Client: What surface does this minibinder cover on its target, the damage-inducible protein DinB from Bacillota?

The target sequence is MGELLTPASLLEMMEGNRRLTLRVIEAFPEEELFHFKAAEAMRPFSEMVVEFLEIEEAYIRGIVTGEWVLRAPEGLDTKQKLLDACAAVRQRTRELWPQITVERLLTEERDNLFGPQPQTNLSRLIYALENEIHHRGQGYTYLRMLGIQPPPFYVR

The starting binder, 65 residues long, is MEFPGKDPAARAFVREVAEKARAAKTPSEKWAVYREFSGKLGKQKFSDEFFELIQLYMMEEALPD

Computed backbone of the complex, before any changes:
């Protein structure tokens, strides 16, 4: 009998989650995607997207190689470039995914990014998913503030 | 705010974090500070206890909302 969560089903959840994210990015007008903030202390939605792409790439690479590095992507200054980056990061995730076995997911280890305590690599991928969901929720709020109806969040 | 450890290297590390995080005016600048120090932390050989304390300090001081 299989586990309640498998690597294949985890990736499927990540894929469905990303499809919702892409719809939100597409719904933003170009200017507001890069400049609108709900409050001065907040960020434009584009910067939130860059953050969760950076986290996904860092965690996937870290789980596979043991190197935990946040890398700032450069030049993501148009909607199309942002959408292309979303696709590129996920494509690299898919290419590395065969190395993300159940054993690797269940391994507890520390990282220098967001892991003051040892934690499983599964929990890292769950956090990457949580971060994307959290910020996509902020994107939905931003769209509403702009008078734009967001895409249905329940449809994957 | 106050780092509880007495290790001079750990205290110097967190002092630098505090200085740069306070100078960061925007969430993007704070994220850049966090990125910088996460990389530096990965190169250090702190004890598990100080590694944990330093990461918690960094998350409190330099993560954006």
């Amino acid at each position: 009998m299989g586990e309640l969560l498998t690597p294949a089903s985890l990736l499927e959840m990540m894929e469905g989650n990303r499809r919702l994210t892409l719809r939100v990015i597409e719904a933003f007008p170009e200017e507001e995607l890069f400049h609108f903030k709900a409050a001065e202390a907040m960020r434009p939605f584009s910067e939130m997207v860059v953050e969760f792409l950076e986290i996904e790439e860092a965690y996937i690479r870290g789980i596979v190689t043991g190197e935990w590095v946040l890398r700032a992507p450069e030049g993501l200054d148009t909607k199309q470039k942002l959408l292309d980056a979303c696709a590129a990061v996920r494509q690299r995730t898919r290419e590395l995914w065969p190395q993300i076995t159940v054993e690797r997911l269940l391994t507890e280890e520390r990282d220098n990014l967001f892991g003051p305590q040892p934690q499983t690599n599964l929990s890292r991928l769950i956090y990457a998913l949580e971060n994307e969901i959290h910020h996509r929720g902020q994107g939905y709020t931003y769209l509403r503030m702009l008078g734009i109806q967001p895409p249905p969040f329940y449809v994957r | 705010m106050e780092f509880p450890g007495k290790d001079p290297a750990a205290r110097a590390f967190v002092r630098e974090v505090a200085e740069k995080a306070r100078a960061a005016k925007t969430p993007s600048e704070k994220w850049a500070v966090y990125r910088e120090f996460s990389g530096k932390l990965g190169k250090q050989k702190f004890s598990d206890e100080f590694f944990e304390l330093i990461q918690l300090y960094m998350m409190e001081e330099a993560l954006p909302d």

Consultant: It covers an acidic helical patch, target E47, E51 and E54, and neighboring loops that offer nonpolar L70, L113, F114 and P116. From binder helix 2, W31 lies against target E51, L70 and F114 and hydrogen-bonds to E54, which also forms a salt bridge with binder R35. Helix 3 follows the target loop from R110 to Q117. All the structures and binding effects here are computed, with none measured.

Client: Calling the best design so far the parent, what do the binder replacements R35W and L56V do to it?

Consultant: They give a large predicted loss. Tryptophan cannot reproduce the salt bridge to target E54, and valine has less reach toward target P116. The variant has no reliable placement on the target, so these explanations are inferences.

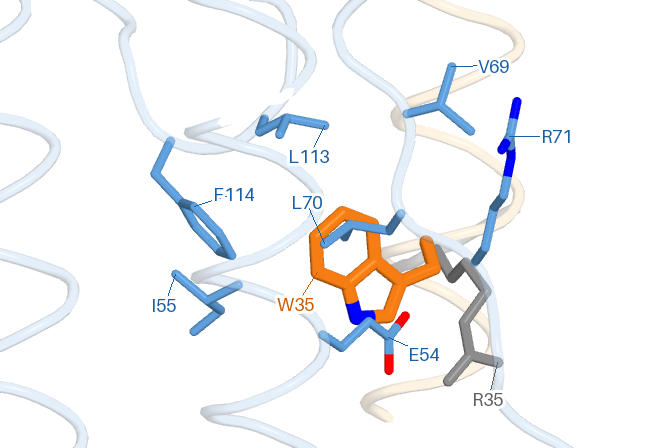
R35W, overlaid on the parent's pose near target E54 and L70, with the old side chain gray, the new one orange and target residues blue. These views use one predicted model apiece and draw its polar contacts as dashes; a bond that most other predictions lack is treated as absent in the text.

Client: What about W31R, F51H and Q55S?

Consultant: That combination is expected to hurt. In the parent, W31 spans target E54, L70 and F114, F51 rests along target R110 to N112, and Q55 hydrogen-bonds to that loop's backbone. Both helices may lose support, but how the variant sits is uncertain.

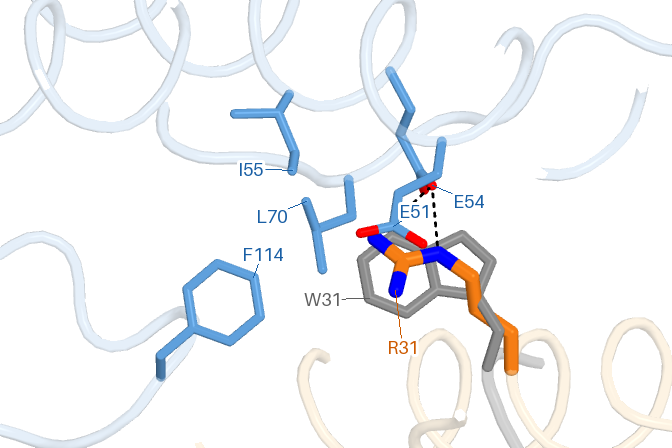
W31R beside target E51, E54, L70 and F114.

Client: And Y34F, D48N and F51Y?

Consultant: These are predicted to impair binding. They remove the hydroxyl that bonds to the target L113 backbone, neutralize a charge beside target R110, and add a hydroxyl to the ring at binder 51. Without a dependable pose, I cannot separate their effects.

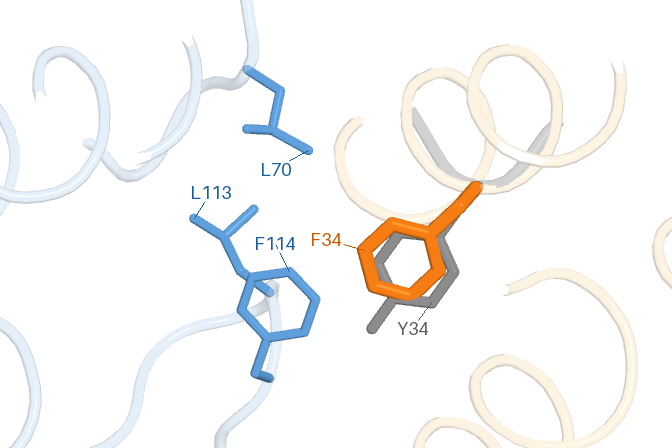
Y34F with target L70, L113 and F114.

Client: How does a variant with L56R, M58L and M59K fare?

Consultant: It is expected to hurt badly. Binder L56 and M59 originally lean on target P116, while M58 makes no lasting contact. No clear binding arrangement emerges, but charged side chains plausibly make poor partners for a nonpolar proline ring.

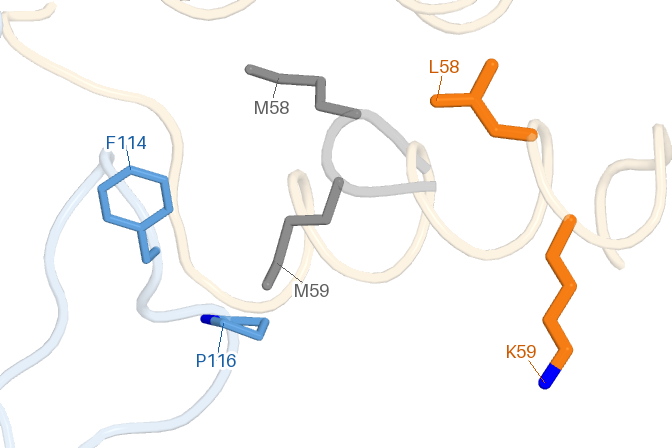
M59K and M58L, overlaid on the parent's pose, with target F114 and P116.

Client: What does G39N do alone?

Consultant: It is predicted to improve binding, and this variant becomes the parent. Glycine in helix 2 only grazes target N112. Asparagine reaches target V69 and hydrogen-bonds to the backbone of L70, so its amide probably supplies an extra anchor on that loop.

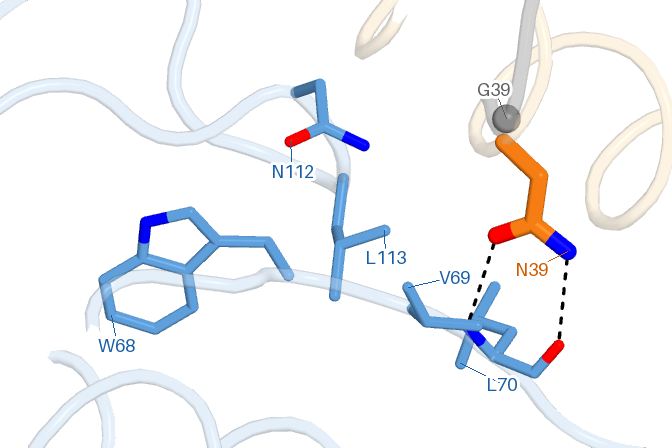
G39N near target V69, L70 and N112.

Client: Suppose that parent takes S38T, L56I and L63V.

Consultant: The predicted loss is large. Binder T38 keeps the serine's contacts and adds packing on target L70 and a bond to the N112 backbone. I56 still touches target P116, but shortening binder L63 loses target F114. That lost packing may matter, as may the lower helix preference of threonine and isoleucine.

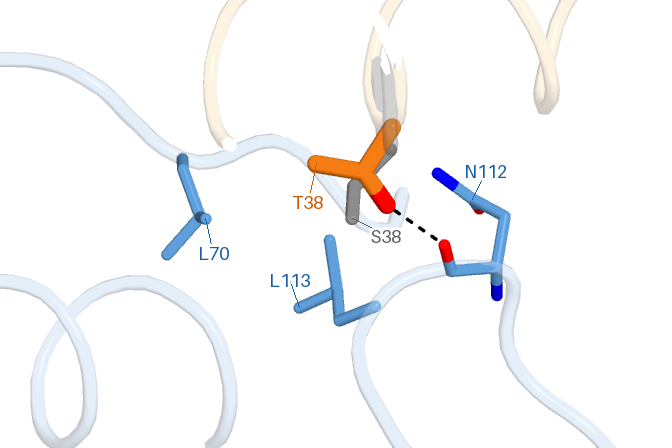
S38T among target L70, N112 and L113.

Client: What happens with P27F, W31H and R35Y?

Consultant: They are predicted to impair binding severely. Binder F27 keeps target R43 but loses A41. The smaller H31 merely brushes target E51, giving up the tryptophan's broad packing and hydrogen bond. Y35 lies against target E54 but has no charge to pair with it. Losing the hold around E54 seems a likely cause.

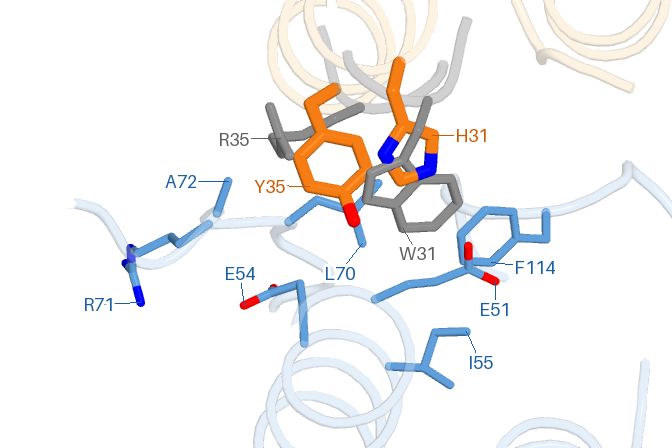
R35Y and W31H with target E51, E54, L70 and F114.

Client: And A18R, S28N and Q55S?

Consultant: Together they bring a predicted gain, and all are carried forward. Binder R18, in helix 1, has no stable target contact. N28 packs against target E47 where serine made a hydrogen bond. S55 trades the glutamine's bonds to the target D111 and N112 backbone for one to G115. Binder F51 also gains target P116, while D48 loses target R110. The smaller residue at 55 may let the loop settle differently, but no single replacement can take the credit.

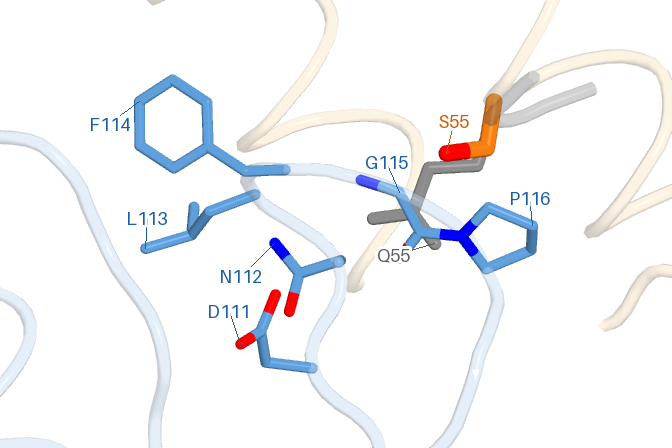
Q55S along the target loop from D111 to P116.

Client: What of R35M with L56F?

Consultant: That pair is expected to hurt greatly. Methionine preserves packing on target L70 and A72 but forfeits the E54 salt bridge, and the bulkier F56 no longer holds target P116. Binder W31 also loses packing on target E54 and I55. Either replacement could be responsible.

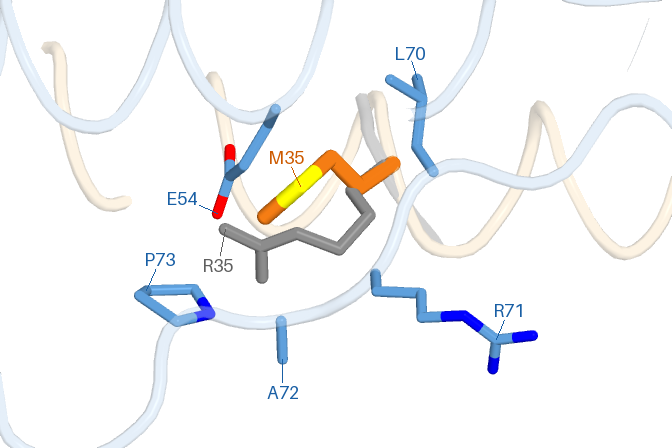
R35M beside target E54, L70 and A72.

Client: What about E52K by itself?

Consultant: Predicted binding is essentially unchanged, so the parent stays. Both side chains rest on target P116, which suggests that the contact depends on their carbon stems and tolerates either charge.

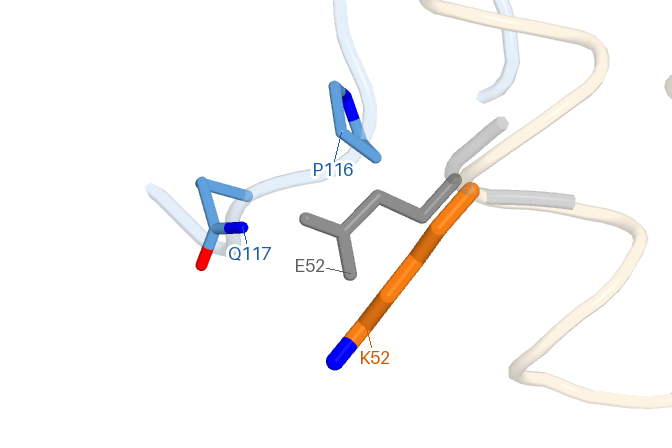
E52K with target P116 and Q117.

Client: And W31R with R35K?

Consultant: A large loss is predicted. Binder K35 retains the salt bridge to target E54, but R31 leaves the tryptophan's site and lies near target R43, positive against positive. Binder P27, N28 and S55 lose contacts too. Missing aromatic packing and charge repulsion are plausible causes.

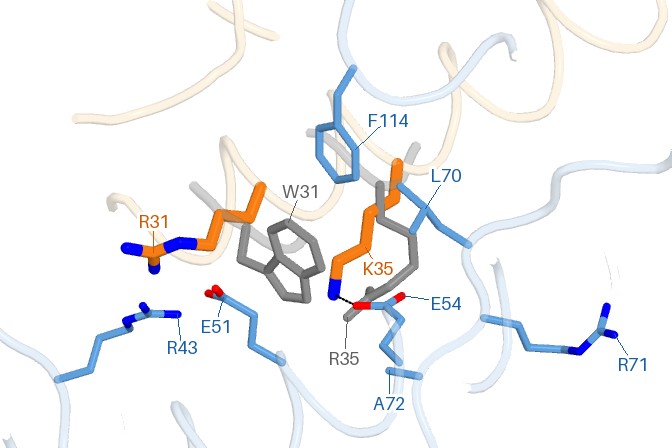
W31R and R35K near target R43, E51 and E54.

Client: How do F51Y and E52H compare with the parent?

Consultant: They are expected to hurt. Binder H52 still meets target P116, whereas Y51 keeps target R110 but loses N112 and P116. The added hydroxyl may fit poorly against this loop, although the histidine could contribute.

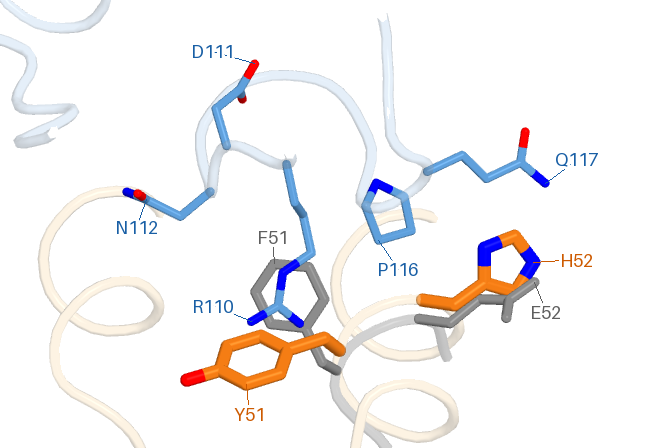
F51Y and E52H with target R110, N112 and P116.

Client: What about G42S, F51Y and L56V?

Consultant: They are predicted to impair binding sharply. In the parent, G42 skims target N112, and F51 and L56 share target P116. Added bulk at 42 and 51, with less reach at 56, might spoil that fit, but the variant's position is too uncertain to tell.

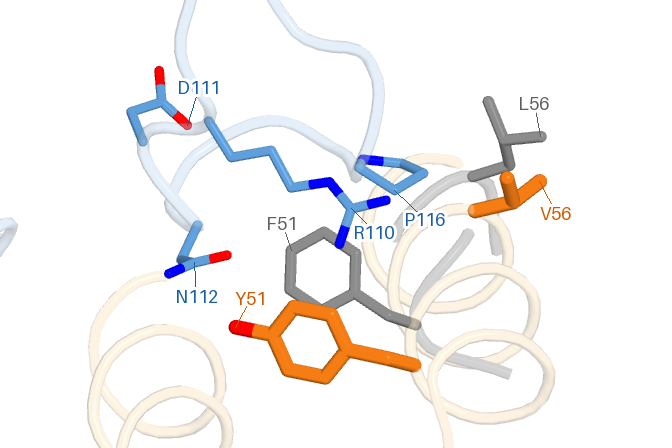
F51Y and L56V near target R110, N112 and P116.

Client: And Y34D with E52K?

Consultant: This is a large predicted loss. Binder Y34 lies against target L113 and F114, a greasy surface ill suited to a short, charged aspartate. There is no trustworthy pose, but since E52K alone is about neutral, Y34D is the likelier cause.

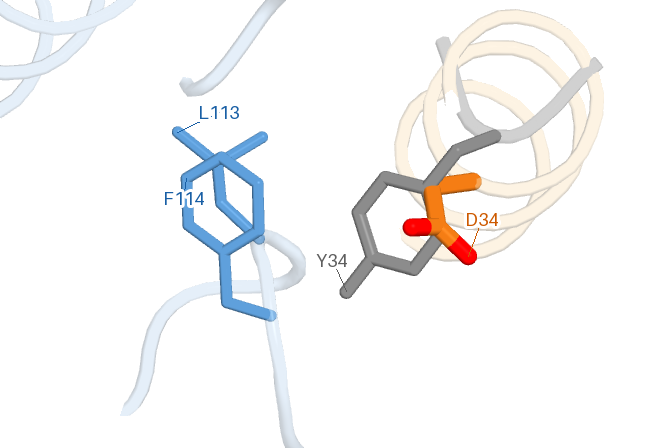
Y34D beside target L113 and F114.

Client: What do Y34F and M58L do?

Consultant: They are expected to help, and both enter the parent. Binder F34 gives up the hydrogen bond to the target L113 backbone, keeps L113 and F114, and adds L70. L58 makes no steady contact. Elsewhere, binder L41, F51 and E52 gain contacts with target N112, D111 and Q117 respectively, while S55 loses its bond to target G115. The ring at 34 seems to matter more than the hydroxyl, though the gain belongs to the pair.

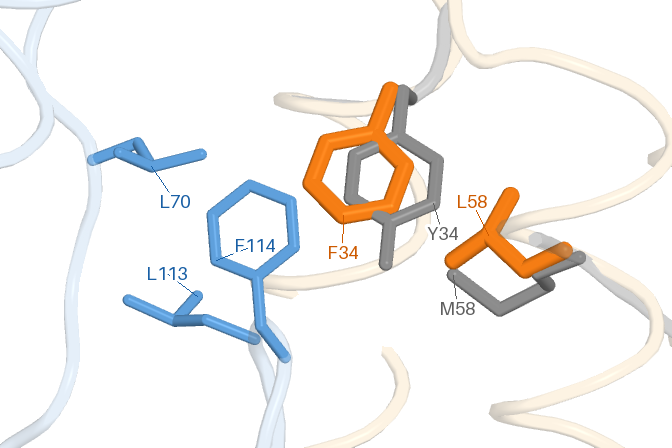
Y34F and M58L with target L70, L113 and F114.

Client: And R22A, F50D and E52K?

Consultant: They are predicted to improve binding and are kept. Binder positions 22 and 50 have no persistent target contact before or after. K52 stays against target P116 and Q117 but lacks the glutamate's hydrogen bond to Q117. The contacts do not explain this gain.

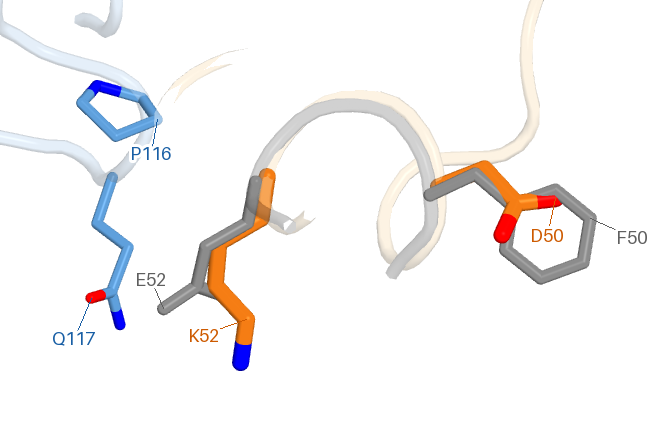
E52K and F50D with target P116 and Q117.

Client: Which design comes out best overall?

Consultant: That last variant, with a large predicted gain over the start and a confidently modelled interface. It carries A18R, R22A, S28N, Y34F, G39N, F50D, E52K, Q55S and M58L.

Its sequence is MEFPGKDPAARAFVREVREKAAAAKTPNEKWAVFREFSNKLGKQKFSDEDFKLISLYLMEEALPD

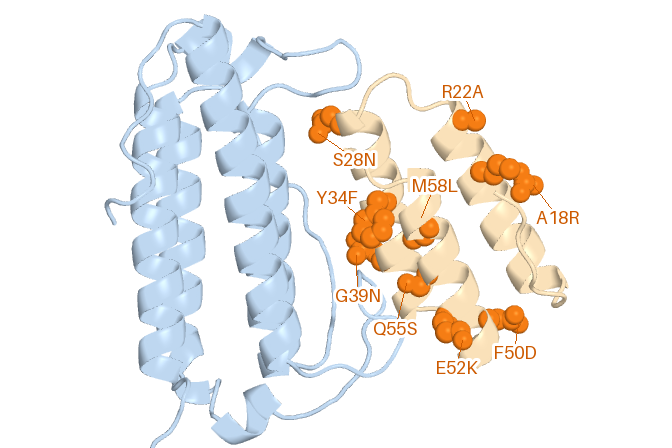
The final complex, with the target pale blue, the binder pale orange and side chains that differ from the start as orange spheres.

Client: So what does this target want from a binder?

Consultant: On binder helix 2, the predictions favor tryptophan at 31 and arginine at 35, combining packing on target L70 with polar bonds to E54. They favor an aromatic ring at 34 against target L113 and F114, and asparagine at 39 to reach the target L70 backbone, the only gain traced to a single replacement. On helix 3, they favor phenylalanine at 51, leucine at 56 and methionine at 59 around target P116, followed by binder L63 on target F114. Serine is accommodated at 55, and 52 accepts either charge.

They disfavor charge at 31, 34, 56 or 59, tyrosine at 51, and replacing W31, R35 or L56. Those warnings come from combined replacements and need caution, since Y34F, Q55S and M58L each appear in both predicted losses and predicted gains.